# Fitting a minibinder to Q9ZU90

This site on the protein with UniProt accession Q9ZU90 mixes oily helical surfaces with charged side chains and loops. A binder has to cover the nonpolar patches without stranding polar groups away from water or a partner. The starting design is a helical minibinder of 100 residues.

Target sequence: MKTELEEEEEEEWRSVHEVLLIVLPYLHSLFELLSMIRVSRSLRDAIRDETALWTKLVIEPPLSSRLTDDILSEFSSKSAGKLKTLILRQCLMVTNKGLRRVVDANPLITKIIVPGCSGLTPEGIMECVESLSKNNHKLETLHINGVNGFTKQHLSALYTYLSSEGTIDLEVCPKCDEVRMIPSCSRESCNQKQRKCRGCWLCIPRCAECAVCLVGSDTESQEAACGNDDVLCLECWLVLPKCRFCNKPYCTNHSSRRHEIAITDAASRPSFECEACYYRAGTNPYEVDYQI

Starting binder sequence: TDQERINDYMQEANELQDEGNYELAVLMFFLAILISRELGDKTMVAQIYNRLATLFSQMGNHELAIWWYMFALDVATELGDQETIQDVRDELERIKSQHE

The predicted pose of the binder on its target:
Amino acid sequence: MKTELEEEEEEEWRSVHEVLLIVLPYLHSLFELLSMIRVSRSLRDAIRDETALWTKLVIEPPLSSRLTDDILSEFSSKSAGKLKTLILRQCLMVTNKGLRRVVDANPLITKIIVPGCSGLTPEGIMECVESLSKNNHKLETLHINGVNGFTKQHLSALYTYLSSEGTIDLEVCPKCDEVRMIPSCSRESCNQKQRKCRGCWLCIPRCAECAVCLVGSDTESQEAACGNDDVLCLECWLVLPKCRFCNKPYCTNHSSRRHEIAITDAASRPSFECEACYYRAGTNPYEVDYQI
Amino acid sequence: TDQERINDYMQEANELQDEGNYELAVLMFFLAILISRELGDKTMVAQIYNRLATLFSQMGNHELAIWWYMFALDVATELGDQETIQDVRDELERIKSQHE
Repeated sequence: MKTELEEEEEEEWRSVHEVLLIVLPYLHSLFELLSMIRVSRSLRDAIRDETALWTKLVIEPPLSSRLTDDILSEFSSKSAGKLKTLILRQCLMVTNKGLRRVVDANPLITKIIVPGCSGLTPEGIMECVESLSKNNHKLETLHINGVNGFTKQHLSALYTYLSSEGTIDLEVCPKCDEVRMIPSCSRESCNQKQRKCRGCWLCIPRCAECAVCLVGSDTESQEAACGNDDVLCLECWLVLPKCRFCNKPYCTNHSSRRHEIAITDAASRPSFECEACYYRAGTNPYEVDYQI
Repeated sequence: TDQERINDYMQEANELQDEGNYELAVLMFFLAILISRELGDKTMVAQIYNRLATLFSQMGNHELAIWWYMFALDVATELGDQETIQDVRDELERIKSQHE
């Protein structure tokens, strides 16, 4: 009799506030926060009162494609000048002025991570970092890959504004002497003192998925569907979804180029057609009416 | 197990959503997302995104519903999951045609 009744002791419904506190540390993006705010006034008010949330602002796809300087200022204002970490991934519409406004309003920023923000320039980044250096404030992290035009002089000057353990995701490539991102390589043979694989993406052939180098006589590269002679290591090739026709995968970054294949059999497994196979079929008169 | 926890959170979230308790439903879906991301179960993540989209559609917030469907579509496309891709596109068309 009591067996069904006492099984309810694990039905302790945590209050909305208690469950929210468990979830909050693991929310990664502004879009997740904005979604919760729209559920109820209770969630909105609880999120607004949690000041630790508003020291970090993360904007990434798909929201990043809509982010203007004015919208960025609006979202950053929620920190009330307490922002410490700013992460903008692929925010193509953000300009030097928009970034500068956020930095000027938030003098406590220690991390600026703006990969793929091609609307920014080295001069704009320099101005922001110089502004933050006032009052003995030291920047800890500066990730600026995808911003074009950094020189050695820029890089040297940027390091004068960082803390002693501060990091920049660009360095001088030992192969081409340009300021580039230099991926790390996890291959065991590259952990040796050889340093032969140390170089930027233009100088060292690498797996398009995991960035391990593909130099040396015992490395076999696999073709990717991504184009431009992109290649994969065997390990990544084996696990990535493949084009149904040519058996070549896209890397994760290019997965949006897949074309759906209509499924005519319920037992058929999901698959895609890569761009090369899709366009070849469309231009081949023999294949013009093919059905997959 | 973690998979059983995901299933429990999903079942609980669905029941709460059916009862109109959207506050707890959203939180249970996010608990399931946290475990699913930790396990690398992108198929489950796409399913949860789809459920969140349905939840916002039921609340009348069609803009957020469309965005959560687009999240589900992005993950399903990465996986090559044609069934999920088609389901999400069908739901997007329903929202657009009925939003008049």

All structures and binding effects here are computed, and would need experiments to confirm them. Each step edits the best design so far, called the reference, and is compared with it. Residues belong to the binder unless marked as the target's.

## The helical face and its edges

Q: In step 1, how would M28V+W68F+T77Y+R89N change engagement with the target? M28 touches target V19, while W68 lies against target F31 and hydrogen-bonds to target S35. T77 has a backbone hydrogen bond with target R258, and R89 meets target E260.

A: It weakens predicted engagement, so the start remains the reference. The variant cannot be placed reliably. Phenylalanine lacks tryptophan's hydrogen-bond donor, which may matter, but no single edit can be blamed.

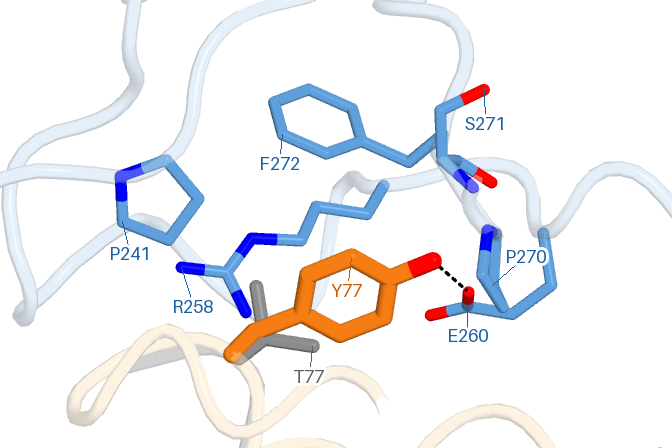
T77Y near target R258, E260 and F272, with the old binder overlaid on the new pose, the old side chain gray, the new one orange and target residues blue. Here and below, any dashes link polar atoms that lie close in one sampled model; the text follows the consensus of the predictions, so the two can differ.

Q: What's the verdict on step 2, R37H+N61K+W68Q? R37 forms a salt bridge with target E32, loop residue N61 grazes target R38, and W68 sits against target F31 and S35.

A: Unfavourable, with far weaker predicted binding, and the edits are dropped. The pose is uncertain. Shorter, mostly neutral histidine may give up the salt bridge, and glutamine is probably a poor substitute for a broad ring.

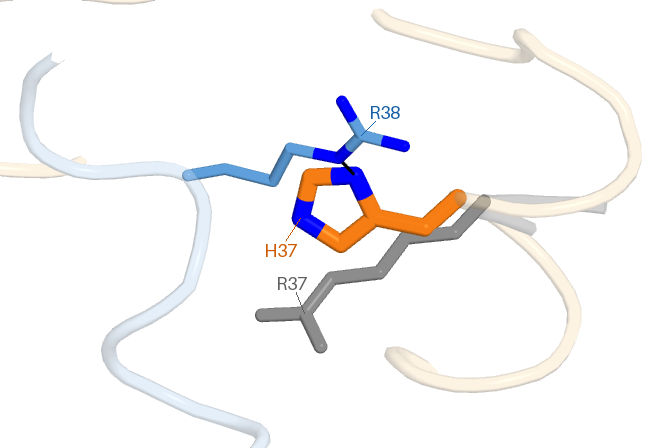
R37H with target R38, the old binder overlaid on the new pose.

Q: What is the expected affinity change in step 3, L34F+L39H+G40N+M70L? L34 on helix 2 touches target Y26; the others have no lasting contact.

A: An increase is predicted, and this becomes the reference. F34 spans target V23, Y26 and L27, and L70 reaches target Y290, although E63 loses its salt bridge to target R66. Wider nonpolar coverage plausibly outweighs that loss.

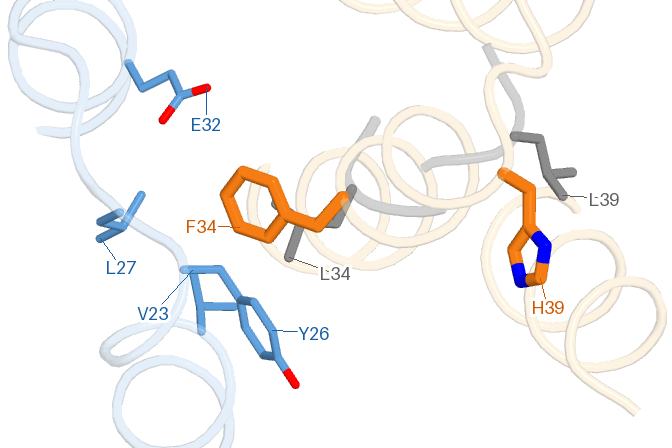
L34F+L39H with target V23, Y26, L27 and E32.

Q: Does step 4, F56M+L70R, help or hurt? F56 on helix 3 rests against target S35 and V39, and L70 on helix 4 against target Y290.

A: It hurts predicted binding badly and is discarded. No dependable pose emerges. Either the loss of a rigid ring or the new charge could be responsible.

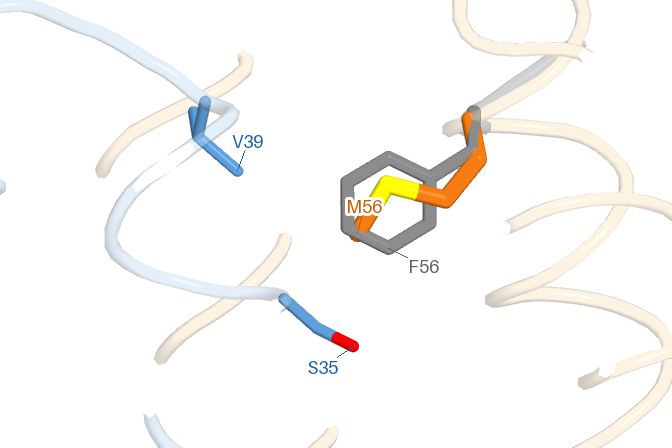
F56M with target S35 and V39, the old binder overlaid on the new pose.

Q: Would step 5, I33M+L70R, bind better or worse than the reference? I33 has no steady partner, and L70 touches target Y290.

A: Slightly better, by prediction, and both edits carry forward. M33 only brushes target E32, and R70 holds no contact. F30 gains target L27 while F34 loses target V23, so the contacts don't clearly explain the gain. Since R70 is tolerated here, F56M looks the likelier culprit in step 4.

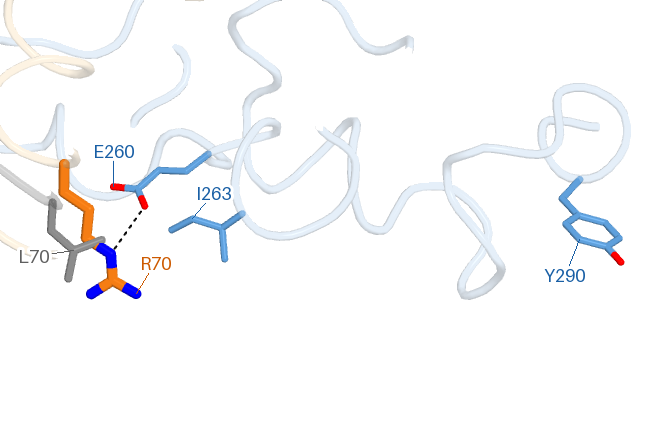
L70R with target E260, I263 and Y290.

Q: Where does step 6, M33I+M59Q, belong: stronger binder, weaker binder or no change? M33 brushes target E32, and M59 on helix 3 leans on target V39.

A: No real change is predicted, so the reference stays. I33 makes no steady contact, while Q59 hydrogen-bonds to the backbone of target V39. The polar bond may roughly repay the lost packing.

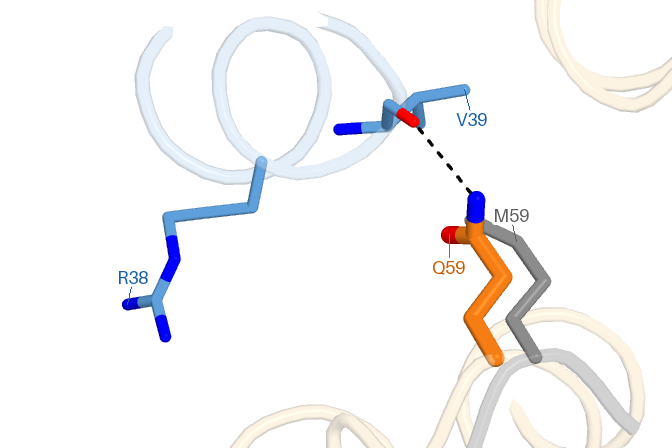
M59Q with target R38 and V39.

Q: How would step 7, F30M+M33I, change engagement? F30 on helix 2 covers target L27, E32 and M36, and M33 skims target E32.

A: It weakens modelled engagement and is not kept. M30 retains target E32 and M36 but loses target L27, and I33 again has no partner. Because M33I is also in the neutral step 6, the missing ring is the likelier cause.

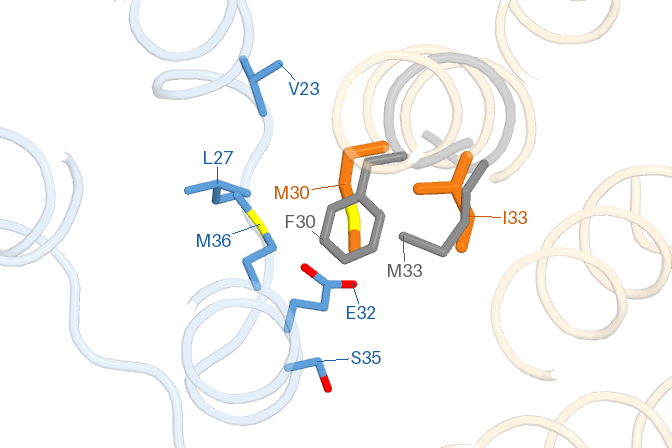
F30M+M33I with target V23, L27, E32, S35 and M36.

## Facing the target's loops

Q: What's the verdict on step 8, M33I+T77D? M33 grazes target E32, and T77 on helix 4 now lies against target R258 and F272.

A: Neutral. Predicted binding is about the same, and the reference stands. The pose shifts, I33 lacks a contact, and D77 makes a backbone hydrogen bond with target R258. Repulsion from nearby target E260 may cancel any benefit.

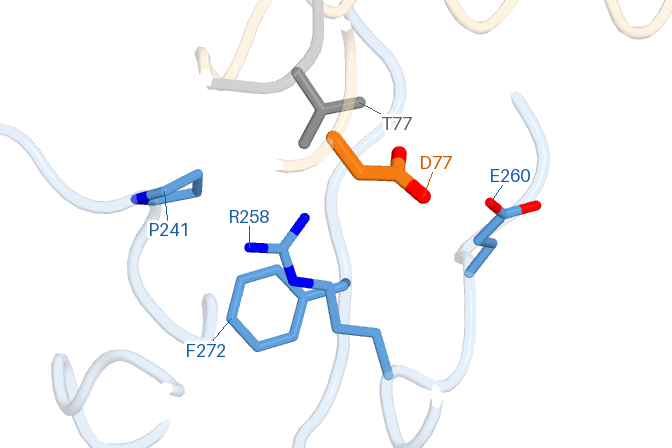
T77D with target P241, R258, E260 and F272.

Q: What affinity change is expected from step 9, M33I+L79Y? M33 lightly meets target E32, while L79 on helix 4 has no regular contact.

A: None to speak of is predicted, and neither edit is kept. Neither new residue engages the target steadily, so the added ring probably has nothing to cover.

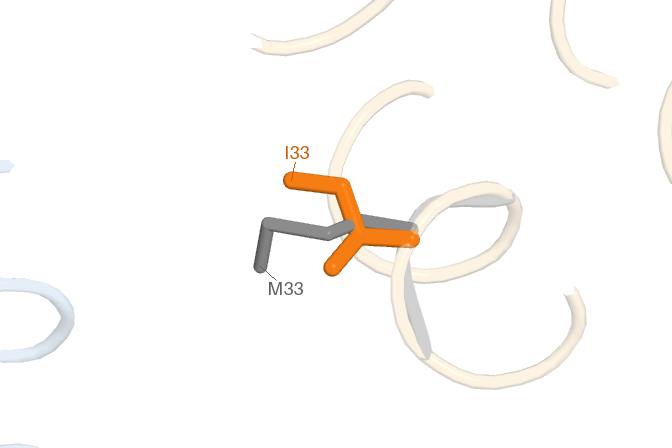
M33I, with the old binder overlaid on the new pose and no target residue near enough to draw.

Q: Does step 10, M33I+D74Y, help or hurt? M33 skims target E32. D74 on helix 4 has a backbone hydrogen bond with target R258 but sits near the like charge of target E260.

A: It hurts computed binding, so the reference holds. I33 has no partner, and Y74 lies against target P61 and P62 in a shifted pose. W67 gains target L63 and R66, and W68 gains target E32, but positions 74 and 77 lose their hold on target R258. That loss may cost more than relieving the repulsion saves.

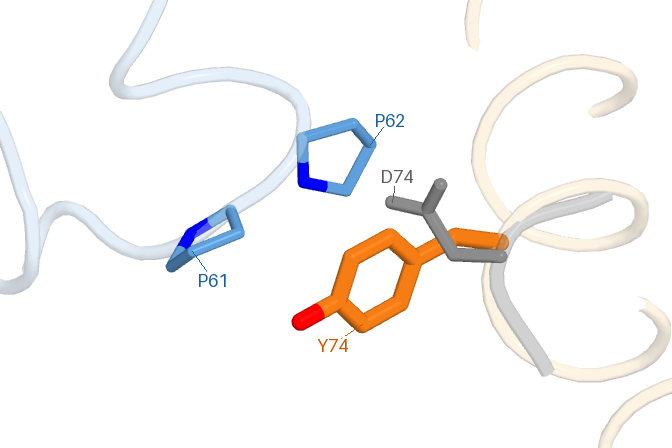
D74Y with target P61 and P62, the old binder overlaid on the new pose.

Q: Would step 11, M33I+Q82F, bind better or worse than the reference? M33 just reaches target E32, and Q82 on helix 5 grazes target S271.

A: Better, as modelled, and both edits carry forward. The pose shifts and F82 settles against target P270, while I33 has no steady contact. Aromatic rings pair well with proline, and no earlier variant with M33I improves, so F82 probably supplies the gain.

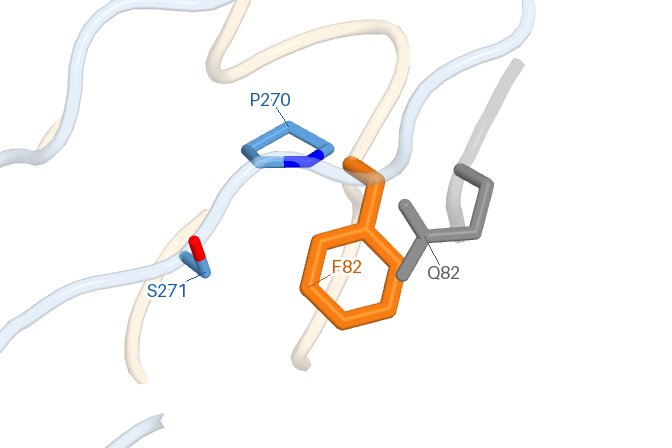
Q82F with target P270 and S271.

## Around target F31 and P270

Q: Is step 12, F71Y+F82Q, a stronger binder, a weaker binder or no change? F71 on helix 4 touches target F31 and P62, and F82 touches target P270.

A: A slightly weaker binder is predicted, and it is set aside. Y71 keeps those partners and hydrogen-bonds to the backbone of target P61. Q82 still meets target P270, and E78 gains target T252. Added contacts don't explain a decline; burying a hydroxyl or losing the ring at 82 might.

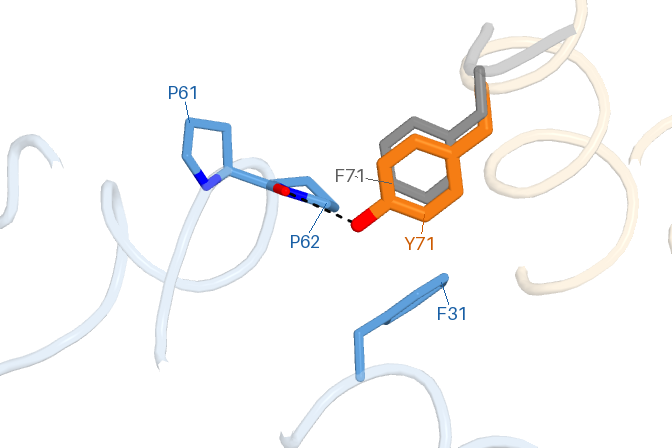
F71Y with target F31, P61 and P62.

Q: How would step 13, T54K+W67Y, change engagement? T54 on helix 3 has no lasting contact, and W67 on helix 4 covers target F31 and P62.

A: It leaves predicted engagement about unchanged, and the reference stays. K54 finds no partner, and Y67 covers the same residues, suggesting that either ring serves. Elsewhere, L27, L73 and T77 gain packing, while E23 loses target V16.

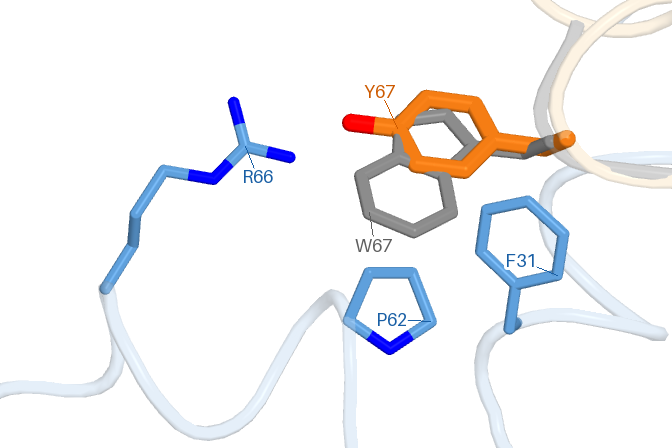
W67Y with target F31, P62 and R66.

Q: What's the verdict on step 14, L64F+F71L+F82R? L64 on helix 4 touches target F31, S35 and R38. F71 meets target F31 and P62, and F82 meets target P270.

A: Favourable: predicted binding improves, making this the reference. F64 adds target L34, and L71 keeps the same partners. R82 lies along target I263 and P270 and hydrogen-bonds to the backbone of target I261. L27 also gains target M36, and W67 gains target L63. The ring at 64 may fill space better, and arginine offers both a nonpolar stem and a polar tip, but their shares cannot be separated.

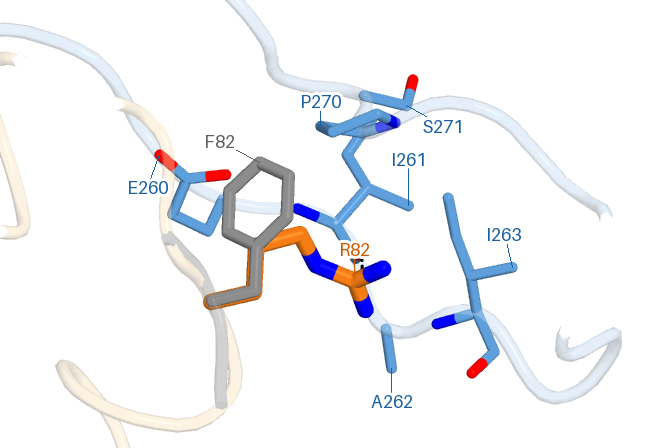
F82R with target I261, I263 and P270, the old binder overlaid on the new pose.

Q: What is the expected affinity change in step 15, W67Y alone? W67 now rests against target F31, L63 and R66.

A: Essentially none is predicted, so W67 stays. Y67 touches target F31 and P62. Packing along helix 2 rearranges, and E15 and E19 approach the like charges of target E4 and E8. Even so, the smaller ring appears adequate.

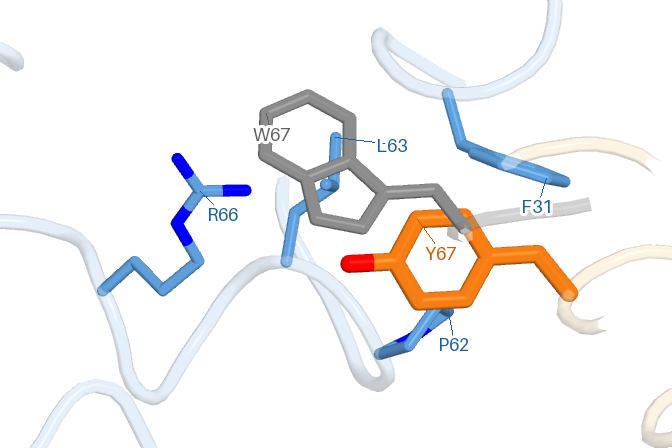
W67Y with target F31, P62, L63 and R66.

Q: Does step 16, F64L+L71F+R82Q, help or hurt? F64 covers target F31, L34, S35 and R38, and L71 meets target F31 and P62. R82 engages target I261, I263 and P270.

A: It hurts predicted binding greatly and is dropped. L64 loses target L34 and S35, F71 keeps the same partners, and E23 loses target V16. Q82 preserves the bond to the backbone of target I261 but trades target I263 and P270 for target A262. Since that bond survives, lost packing is a plausible cause.

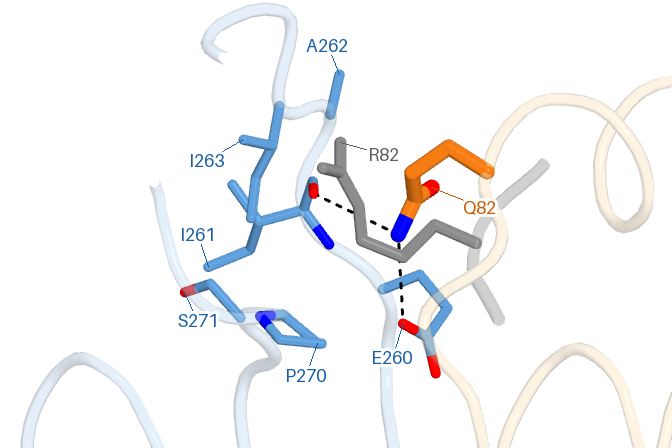
R82Q with target I261, A262, I263 and P270.

Q: Would step 17, F30T+F64M+E78N, bind better or worse than the reference? F30 touches target E32 and M36, F64 covers target F31, L34, S35 and R38, and E78 meets target T252.

A: Far worse, by prediction, so the reference stands. T30 touches target V23 and M36, M64 loses target L34, and N78 hydrogen-bonds to target R258. F34 and W67 also lose packing, while E23 and R82 approach the like charges of target E12 and R269. Removing both rings probably loosens the fit, though no edit is isolated.

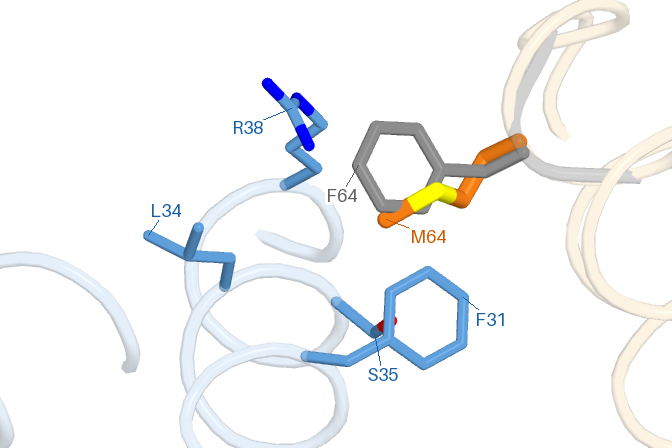
F64M with target F31, L34, S35 and R38.

## The whole interface

The best design comes from step 14 and is predicted to bind far better than the start, with a confidently modelled interface. It carries L34F+L39H+G40N+L64F+M70R+F71L+Q82R.

Final binder sequence: TDQERINDYMQEANELQDEGNYELAVLMFFLAIFISREHNDKTMVAQIYNRLATLFSQMGNHEFAIWWYRLALDVATELGDRETIQDVRDELERIKSQHE

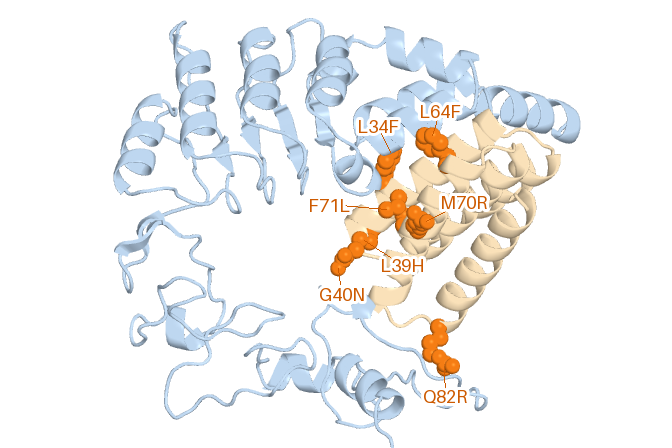
The final complex, with the target pale blue, the binder pale orange and side chains that differ from the start as orange spheres.

The predictions favour a broad nonpolar face. On helix 2, L24, L27, M28 and L31 cover the target's stretch from V16 to V23, with phenylalanine preferred at 30 and 34. F56, F64 and W68 gather around target S35, while L71 and either tryptophan or tyrosine at 67 meet target F31. Most of these preferences are inferred from combined edits.

Around that face, the favoured design pairs R37 with target E32, E63 with target R66, and E23 with target S40. Position 82 seems to want a side chain that can lie against target P270, with arginine also bonding to the loop's backbone. The predictions argue against shrinking the rings at 30, 56, 64 and 68 or putting a bulky ring at 74, and they give little reason to trade packing for an extra hydrogen bond.